Target, the heavy metal-responsive transcriptional regulator from Cyanobacteriota: MVTEFETLKIGQVAFNSGLPVKTIRYYGDLGLLSPHLSRNASGYRLFTPSVINRLNFIRRAQSLGLNLKQIKEILTVHDEGKIPCGMIKQLLVDKLENIKHQIEELNILQIELKGILSGWQDFSSPESLKKSICPNIINH
Starting binder, a nanobody numbered sequentially along its chain: QVQLVESGGGLVQPRGSLRLSCAASGFSIRGYNVSWYRQAPGKEREMVSTINAFGDGTNYSDSVKGRFTISRDNAKNTVYLHMNSLKPEDTAVYYCNAFGYYENPWGQGTQVTVSS

Predicted structure:
């Protein structure tokens, strides 16, 4: 039987979550860990073991492109006993649409760069080079 | 059922090597932080190593740092603890534990014995 603590100190949370102490402190200061965080008489942070599960959720949501403000809103809804799934779905739909637009912009840039490189002149007249920084990128 | 099963323990000579496996069944290990703990007779259980679900974080206790390596193979649904340069003080029952989003299963343990 491995240890089942009622509370964990921040170093134990860092060890079990694989996150730096600094990151856990930062999330706690932002109020993301509130239902799982308290302080002892000496002022040290104490956590319930389920904070590890909450940290996994926070990291998963960040990996999907949600920012910490959005994640705090999601966790607030959950902590009030409500189901945040519809809220999360809408956030992810919006993120996906933004990604789609970014991909389109990068595709346009890729085409422009290919055009510049395909027409590149390595031995342009020295006089034309002295009059402009680089004609290869400004004449398209 | 959600299960973790440790394997790969045994008797080994000092300075030897072993690879422990923590195999998940009934769920995917991909979403879980996985920790190894050990407990020697008459001693308190201690943390050994952790690998997080995101692949960007590992931790090692000072007593094993530089000698043990934790890794995961999500395709095989397994986490490994590669133990090198083993010492008699590494003798213990080794347990794995996983932290997911809700469930936190434990393995039953595997004995590692390093002869003195």
């Amino acid at each position: 039987m491995v240890t089942e603590f009622e509370t964990l100190k921040i170093g134990q949370v860092a060890f079990n979550s694989g996150l730096p102490v600094k990151t856990i402190r930062y999330y706690g200061d932002l109020g993301l860990l509130s239902p799982h965080l308290s302080r002892n008489a000496s002022g040290y942070r104490l956590f319930t073991p389920s904070v590890i599960n909450r940290l996994n959720f926070i990291r998963r949501a960040q990996s999907l492109g949600l920012n910490l403000k959005q994640i705090k809103e999601i966790l607030t809804v959950h902590d009030e006993g409500k189901i945040p799934c519809g809220m999360i779905k809408q956030l992810l739909v919006d993120k996906l649409e933004n990604i789609k637009h970014q991909i389109e912009e990068l595709n346009i840039l890729q085409i422009e760069l290919k055009g510049i490189l395909s027409g590149w002149q390595d031995f342009s007249s020295p006089e034309s080079l002295k009059k402009s920084i680089c004609p290869n990128i400004i004449n398209h | 059922q959600v299960q973790l099963v440790e394997s790969g323990g045994g008797l080994v000579q000092p300075r030897g090597s072993l690879r422990l496996s923590c195999a998940a069944s009934g769920f995917s290990i991909r979403g879980y932080n996985v920790s190894w703990y050990r407990q020697a007779p008459g001693k308190e259980r201690e943390m050994v190593s952790t690998i997080n679900a995101f692949g960007d974080g590992t931790n090692y206790s000072d007593s094993v740092k530089g000698r043990f390596t934790i890794s995961r193979d999500n395709a095989k649904n397994t986490v490994y603890l590669h133990m090198n340069s083993l010492k008699p003080e590494d003798t213990a029952v080794y347990y794995c534990n996983a932290f997911g989003y809700y469930e936190n299963p434990w393995g039953q343990g595997t004995q590692v014995t390093v002869s003195s």
Every structure and every binding effect described here is a model's computation, not a laboratory measurement.

Q: The incumbent, meaning the best design so far, is the starting nanobody. Its Gly100 lies in CDR3, where its backbone hydrogen-bonds to the target's Asn53 and Asn56. Characterise the predicted binding outcome of G100D.

A: Strongly impaired binding, by prediction, so the incumbent stays. The model finds no reliable placement for the mutant on the target, so there are no new contacts to read. A likely reason is that Asp puts a charged side chain where Gly has none, at a point where the binder's backbone sits close to the target.

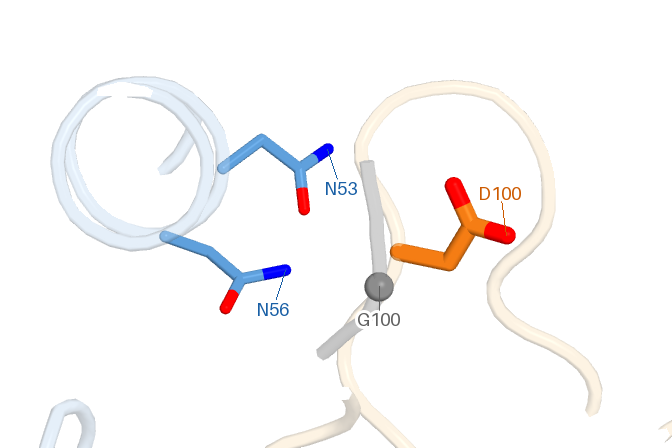
G100D in close-up, with the old side chain in gray, the new one in orange and the target's Asn53 and Asn56 in blue. These views use one predicted model apiece and draw its polar contacts as dashes; some don't hold up in repeat predictions, and the text doesn't count them.

Q: Asn59 of the binder, in CDR2, uses its side chain to hydrogen-bond to the backbone of the target's Ala14, and it packs against Phe15. Does the N59W mutant enhance predicted binding of the binder to the target?

A: No, it is predicted to reduce binding, and by a wide margin. The incumbent remains the starting design. Again the model settles on no dependable pose, so what Trp59 would touch is unknown. Trp is much larger than Asn and lacks its amide group, so either lost polarity or added bulk could be to blame.

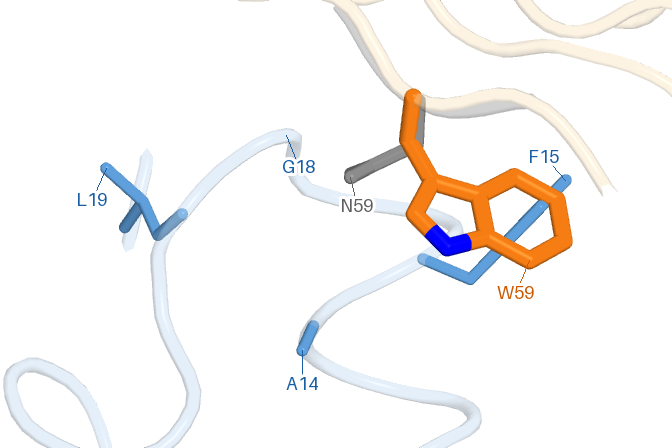
N59W, with the mutant laid onto the earlier design's pose, beside the target's Ala14, Phe15, Gly18 and Leu19.

Q: The same binder residue, Asn59, is now replaced by a side chain much nearer its own size. The incumbent still has the hydrogen bond to the backbone of Ala14 and the packing on Phe15. Is predicted binding to the target worse or better with N59L?

A: Much worse, according to the model, and the incumbent is kept. This mutant has no trustworthy pose either. Since Leu is not bulky like Trp, size alone is a poor explanation for both results. What the two replacements share is the loss of the amide, which suggests that a polar side chain matters here.

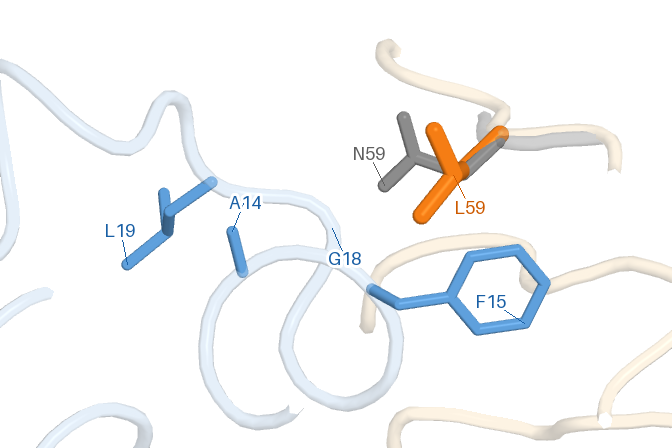
N59L, with the mutant laid onto the earlier design's pose, beside the target's Ala14, Phe15, Gly18 and Leu19.

Q: Thr50, also in the binder's CDR2, hydrogen-bonds through its side chain to the backbone of the target's Phe15 and packs on Phe15 and Asn16. Please excuse the basic question, but what does T50A do to predicted affinity for the target?

A: It raises it, by a large predicted margin, and the T50A mutant becomes the incumbent. Ala50 keeps only the packing on Phe15. Elsewhere, the binder's Asn33 now packs on Ile52, Phe54 on Asn56 and Phe99 on Asn16, while the backbone hydrogen bonds from Phe99 and Gly100 to the target's helix disappear. The smaller side chain may let the binder settle differently, but with gains and losses mixed, the contacts do not fully explain so large an effect.

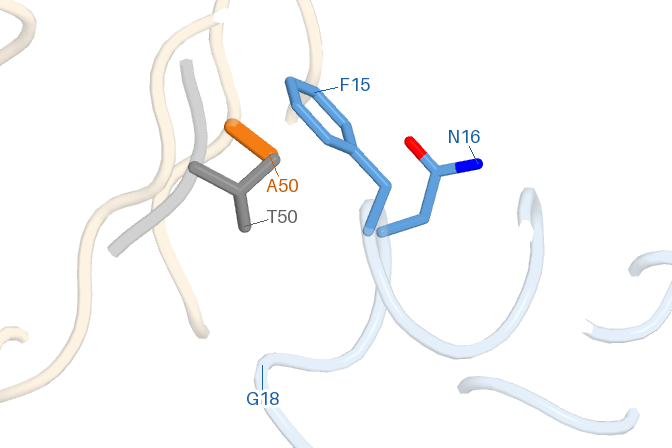
T50A in close-up, with the target's Phe15, Asn16 and Gly18.

Q: In the new incumbent, Tyr101 of CDR3 hydrogen-bonds to the target's His78 and packs against it. I need a binder predicted to be at least as good as the incumbent. Does the Y101F mutant clear that bar?

A: No, it is predicted to fall short, so the T50A mutant stays the incumbent. Phe101 still packs on His78 and adds packing on Asn53, but the hydrogen bond to His78 is gone. The mutation removes only a hydroxyl group, so the loss of that polar contact is the probable cause.

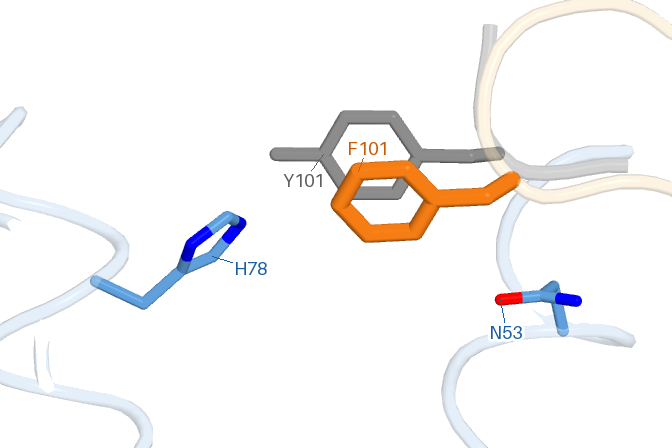
Y101F in close-up, with the target's Asn53 and His78.

Q: Phe54, in the binder's CDR2, packs against Asn56, Arg59 and Arg60 on one of the target's helices. Characterise the predicted binding outcome of F54M.

A: Impaired binding, by prediction, and the incumbent is unchanged. Met54 makes only a slight contact with Arg60, and the rest of the packing is lost. Met is flexible and has no aromatic ring, so it may be a weaker partner for this surface of Asn and Arg side chains.

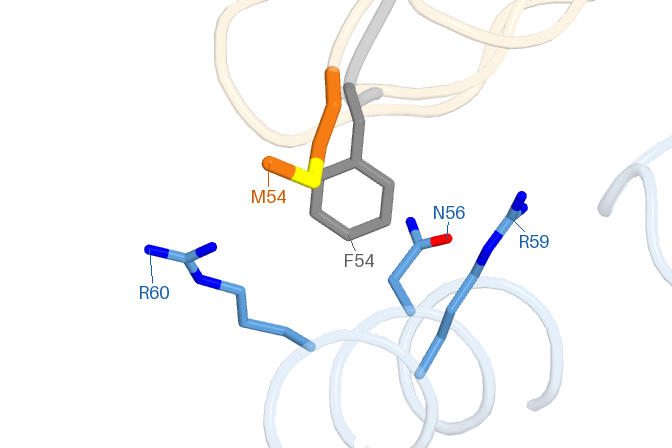
F54M in close-up, with the target's Asn56, Arg59 and Arg60.

Q: Asn52 is another CDR2 residue of the binder, and in the incumbent it makes only marginal contact with the target's Ser17 and Arg59. Does the N52F mutant enhance predicted binding of the binder to the target?

A: Yes, it is predicted to enhance binding, and it becomes the incumbent, now carrying T50A + N52F. Phe52 packs on Asn16, Ser17 and Gly18, and the binder's Asp56 gains packing on Arg59. In exchange, Phe54 loses its packing on Asn56, Arg59 and Arg60. The likely benefit is that a large hydrophobic side chain covers target surface that Asn scarcely used.

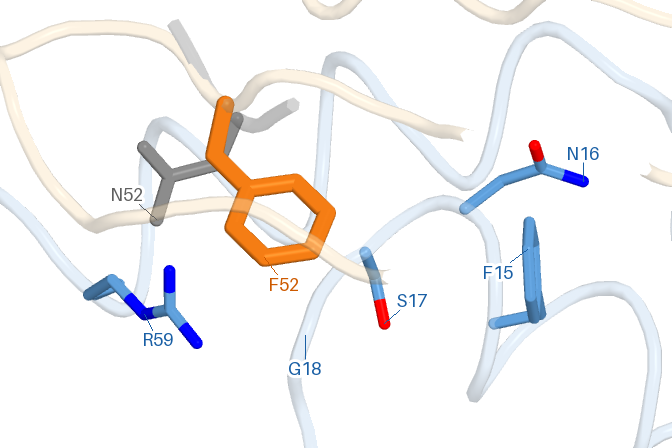
N52F in close-up, with the target's Phe15, Asn16, Ser17, Gly18 and Arg59.

Q: The incumbent's Phe52 now packs on Asn16, Ser17 and Gly18 of the target. Is predicted binding to the target worse or better with F52H?

A: Worse, in the model's estimate, so Phe52 is retained. His52 hydrogen-bonds through its side chain to the backbone of Phe15 and still packs on Ser17 and Gly18, but not on Asn16. Phe54 regains packing on Asn56 and Arg60, while Asp56 loses both its packing on Arg59 and its salt bridge with it. His is aromatic but more polar than Phe, and the new hydrogen bond apparently does not repay what is lost.

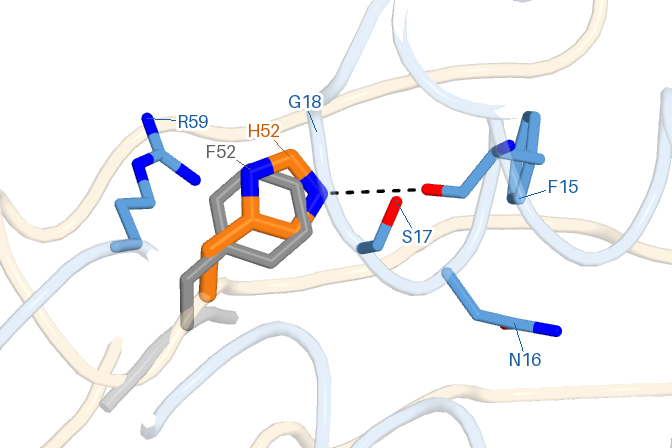
F52H in close-up, with the target's Phe15, Asn16, Ser17, Gly18 and Arg59.

Q: Back in CDR3, the incumbent's Tyr101 hydrogen-bonds to His78 and packs on it, and its backbone hydrogen-bonds to the target's Ser50. Please excuse the basic question, but what does Y101E do to predicted affinity for the target?

A: It leaves it about the same, by prediction, and the incumbent stays. Glu101 keeps the backbone bond to Ser50 and the hydrogen bond to His78, and adds one to Asn53, but the packing on His78 goes. The binder's Gly100 also gains a backbone hydrogen bond to Ser50. Like Tyr and unlike Phe, Glu can hydrogen-bond to His78, which may be why it is tolerated.

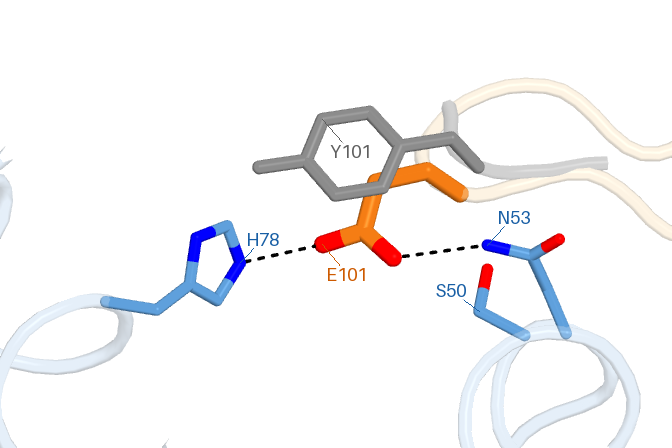
Y101E in close-up, with the target's Ser50, Asn53 and His78.

Q: Phe99, in CDR3 of the binder, packs on Asn16, Pro49 and Ile52 of the target. I need a binder predicted to be at least as good as the incumbent. Does the F99E mutant clear that bar?

A: No, it is predicted to fall far short, and the incumbent holds. The model gives no pose that can be relied on, so Glu99 has no contacts to report. The probable problem is a negative charge replacing a hydrophobic ring beside Pro49 and Ile52, which offer it no opposite charge.

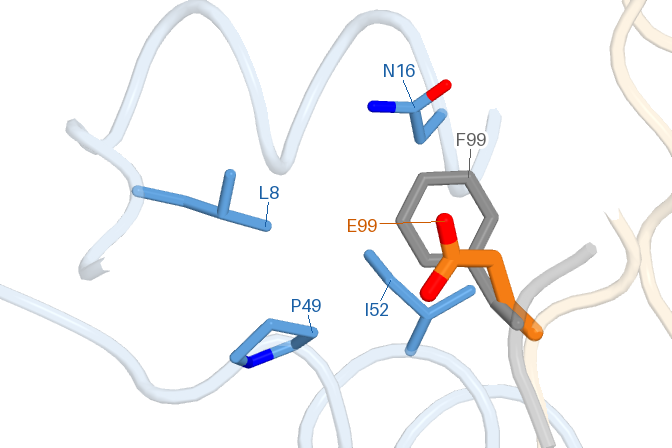
F99E in close-up, with the target's Leu8, Asn16, Pro49 and Ile52.

Q: The same Phe99, with its packing on Asn16, Pro49 and Ile52, is now exchanged for another hydrophobic residue. Characterise the predicted binding outcome of F99I.

A: Strongly impaired binding, by prediction, with no change of incumbent. Ile99 still packs on Asn16 and Ile52 but no longer on Pro49. The neighbouring Tyr101 also loses its contacts with Ser50 and His78. Hydrophobic character alone therefore seems insufficient, and the size or flatness of an aromatic ring probably matters.

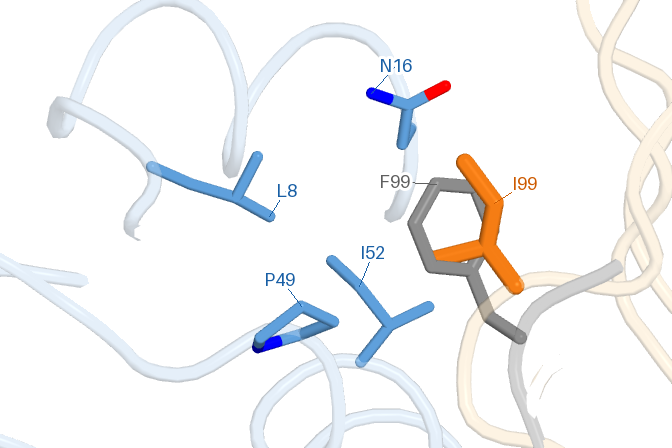
F99I in close-up, with the target's Leu8, Asn16, Pro49 and Ile52.

Q: Since N52F came in, the binder's Phe54 makes only a faint contact with the target's Asn56. Does the F54T mutant enhance predicted binding of the binder to the target?

A: No, it is predicted to reduce binding greatly, and the incumbent remains. Thr54 has no steady contact with the target, the whole pose shifts, and Asp56 loses its packing on Arg59. Thr is smaller and more polar than Phe, but so slight a contact in the incumbent does not explain so large a loss.

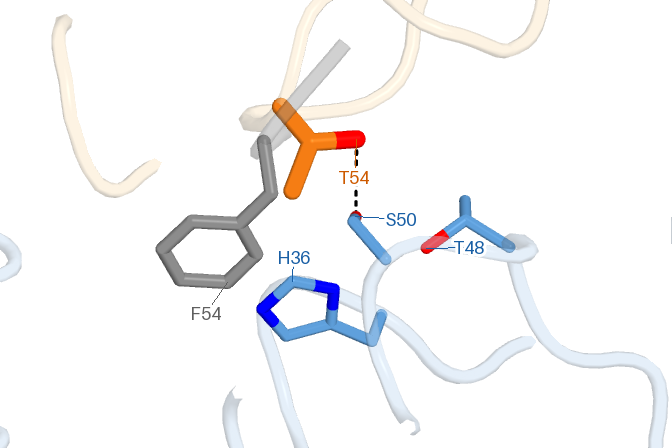
F54T, with the old binder laid onto the new pose, beside the target's His36, Thr48 and Ser50.

Q: Phe99 comes up once more, still packed on Asn16, Pro49 and Ile52 of the target. Is predicted binding to the target worse or better with F99S?

A: Much worse, as modelled, so Phe99 stays in the incumbent. Ser99 packs only on Ile52, although Tyr101 gains packing on Asn53. Ser is small and polar, so it probably leaves most of the surface once covered by the ring unfilled.

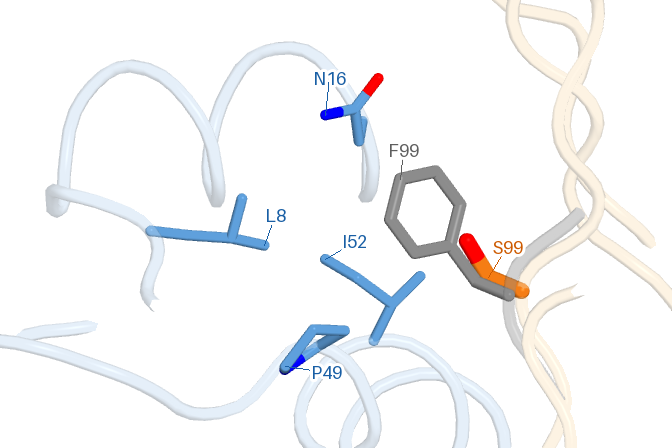
F99S in close-up, with the target's Leu8, Asn16, Pro49 and Ile52.

Q: This mutation at Phe99 keeps the aromatic ring and adds a hydroxyl group. The incumbent's contacts are again Asn16, Pro49 and Ile52. Please excuse the basic question, but what does F99Y do to predicted affinity for the target?

A: It leaves it roughly alone, by prediction, and the incumbent is kept. Tyr99 packs on the same three residues and gains a hydrogen bond to Asn16. Elsewhere, Arg45 gains a hydrogen bond to the backbone of Thr3, and Trp106 packs on Glu4. Keeping the ring probably preserves binding, though the added contacts bring no predicted gain.

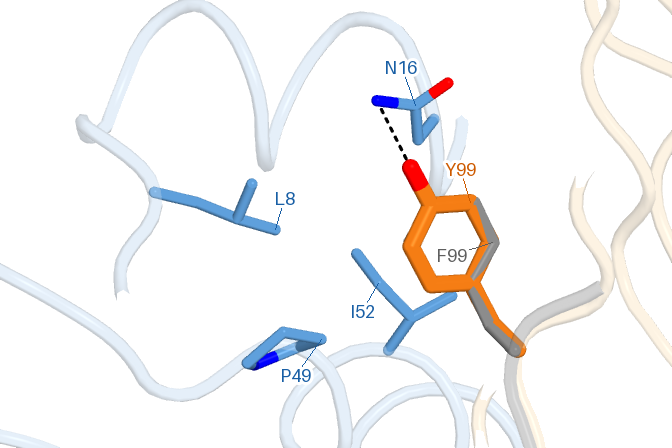
F99Y in close-up, with the target's Leu8, Asn16, Pro49 and Ile52.

Q: Asn33, in the binder's CDR1, hydrogen-bonds through its side chain to the backbone of the target's Asn16 and to Asn56, and packs on Ile52. I need a binder predicted to be at least as good as the incumbent. Does the N33R mutant clear that bar?

A: No, it is predicted to fall far short, and the incumbent stands. No convincing pose emerges, so the contacts of Arg33 are unknown. Arg is much longer than Asn and positively charged, and it probably does not fit where the compact amide did.

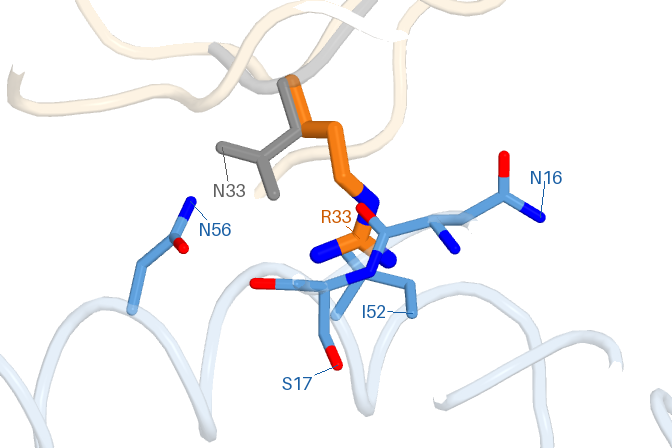
N33R, with the mutant laid onto the earlier design's pose, beside the target's Asn16, Ser17, Ile52 and Asn56.

Q: The incumbent's Phe52 packs on Asn16, Ser17 and Gly18 of the target. Characterise the predicted binding outcome of F52M.

A: Essentially unchanged binding, by prediction, so the incumbent is not replaced. Met52 packs on the same three residues, though Asp56 loses its packing and its salt bridge with Arg59. Met is hydrophobic and fairly large, like Phe, which probably lets it do the same job without a ring.

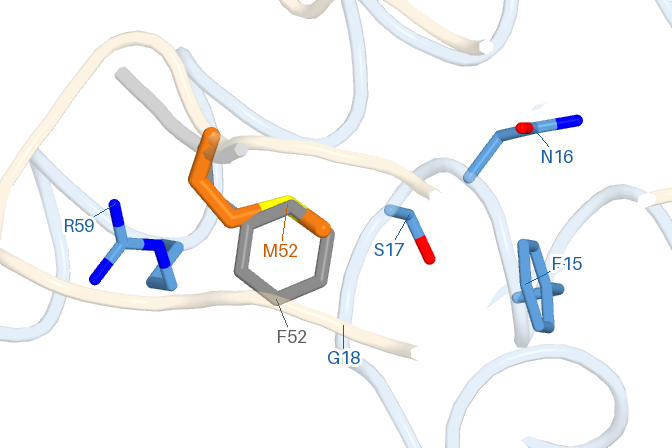
F52M in close-up, with the target's Phe15, Asn16, Ser17, Gly18 and Arg59.

The best design overall is the T50A + N52F mutant, predicted to bind far better than the starting nanobody: QVQLVESGGGLVQPRGSLRLSCAASGFSIRGYNVSWYRQAPGKEREMVSAIFAFGDGTNYSDSVKGRFTISRDNAKNTVYLHMNSLKPEDTAVYYCNAFGYYENPWGQGTQVTVSS

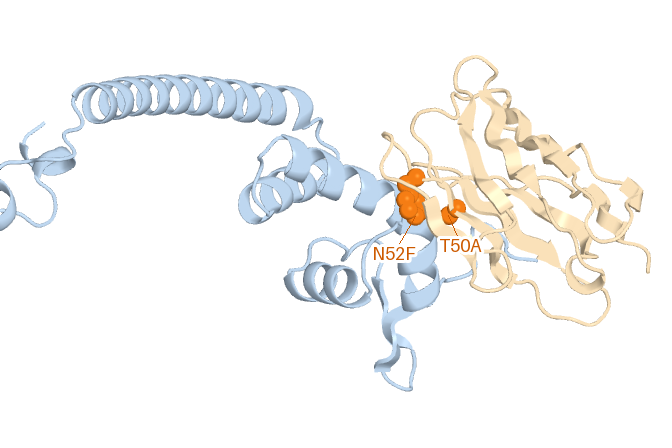
The whole final complex, with the target in pale blue, the binder in pale orange and the side chains that differ from the start as orange spheres.

Q: What does this target want from a binder?

A: The predictions favor an aromatic side chain at position 99, set against Asn16, Pro49 and Ile52. Phe and Tyr serve about equally, while Ile, Ser and Glu all cost a great deal. Position 52 favors a sizeable hydrophobic residue over Asn16, Ser17 and Gly18: Phe improves on Asn, Met matches Phe, and His does less well. The salt bridge between Asp56 and Arg59 looks dispensable, since F52M loses it without a predicted penalty.

Position 50 favors a small side chain, with Ala well ahead of Thr, even at the price of a hydrogen bond. Position 59 favors Asn, as both Trp and Leu fail badly there. Asn also looks well suited to position 33, although Arg is the only alternative tried. Position 101 favors a side chain that can hydrogen-bond to His78, so Tyr and Glu are both acceptable and Phe is weaker. Position 54 favors Phe over Met and Thr, for reasons the contacts only partly show.

The things to avoid are a charge at position 99, a long charged residue at position 33, and Asp in place of Gly100. Hydrogen bonds are also poor guides when simply counted: T50A gives up several and is still predicted to bind far better.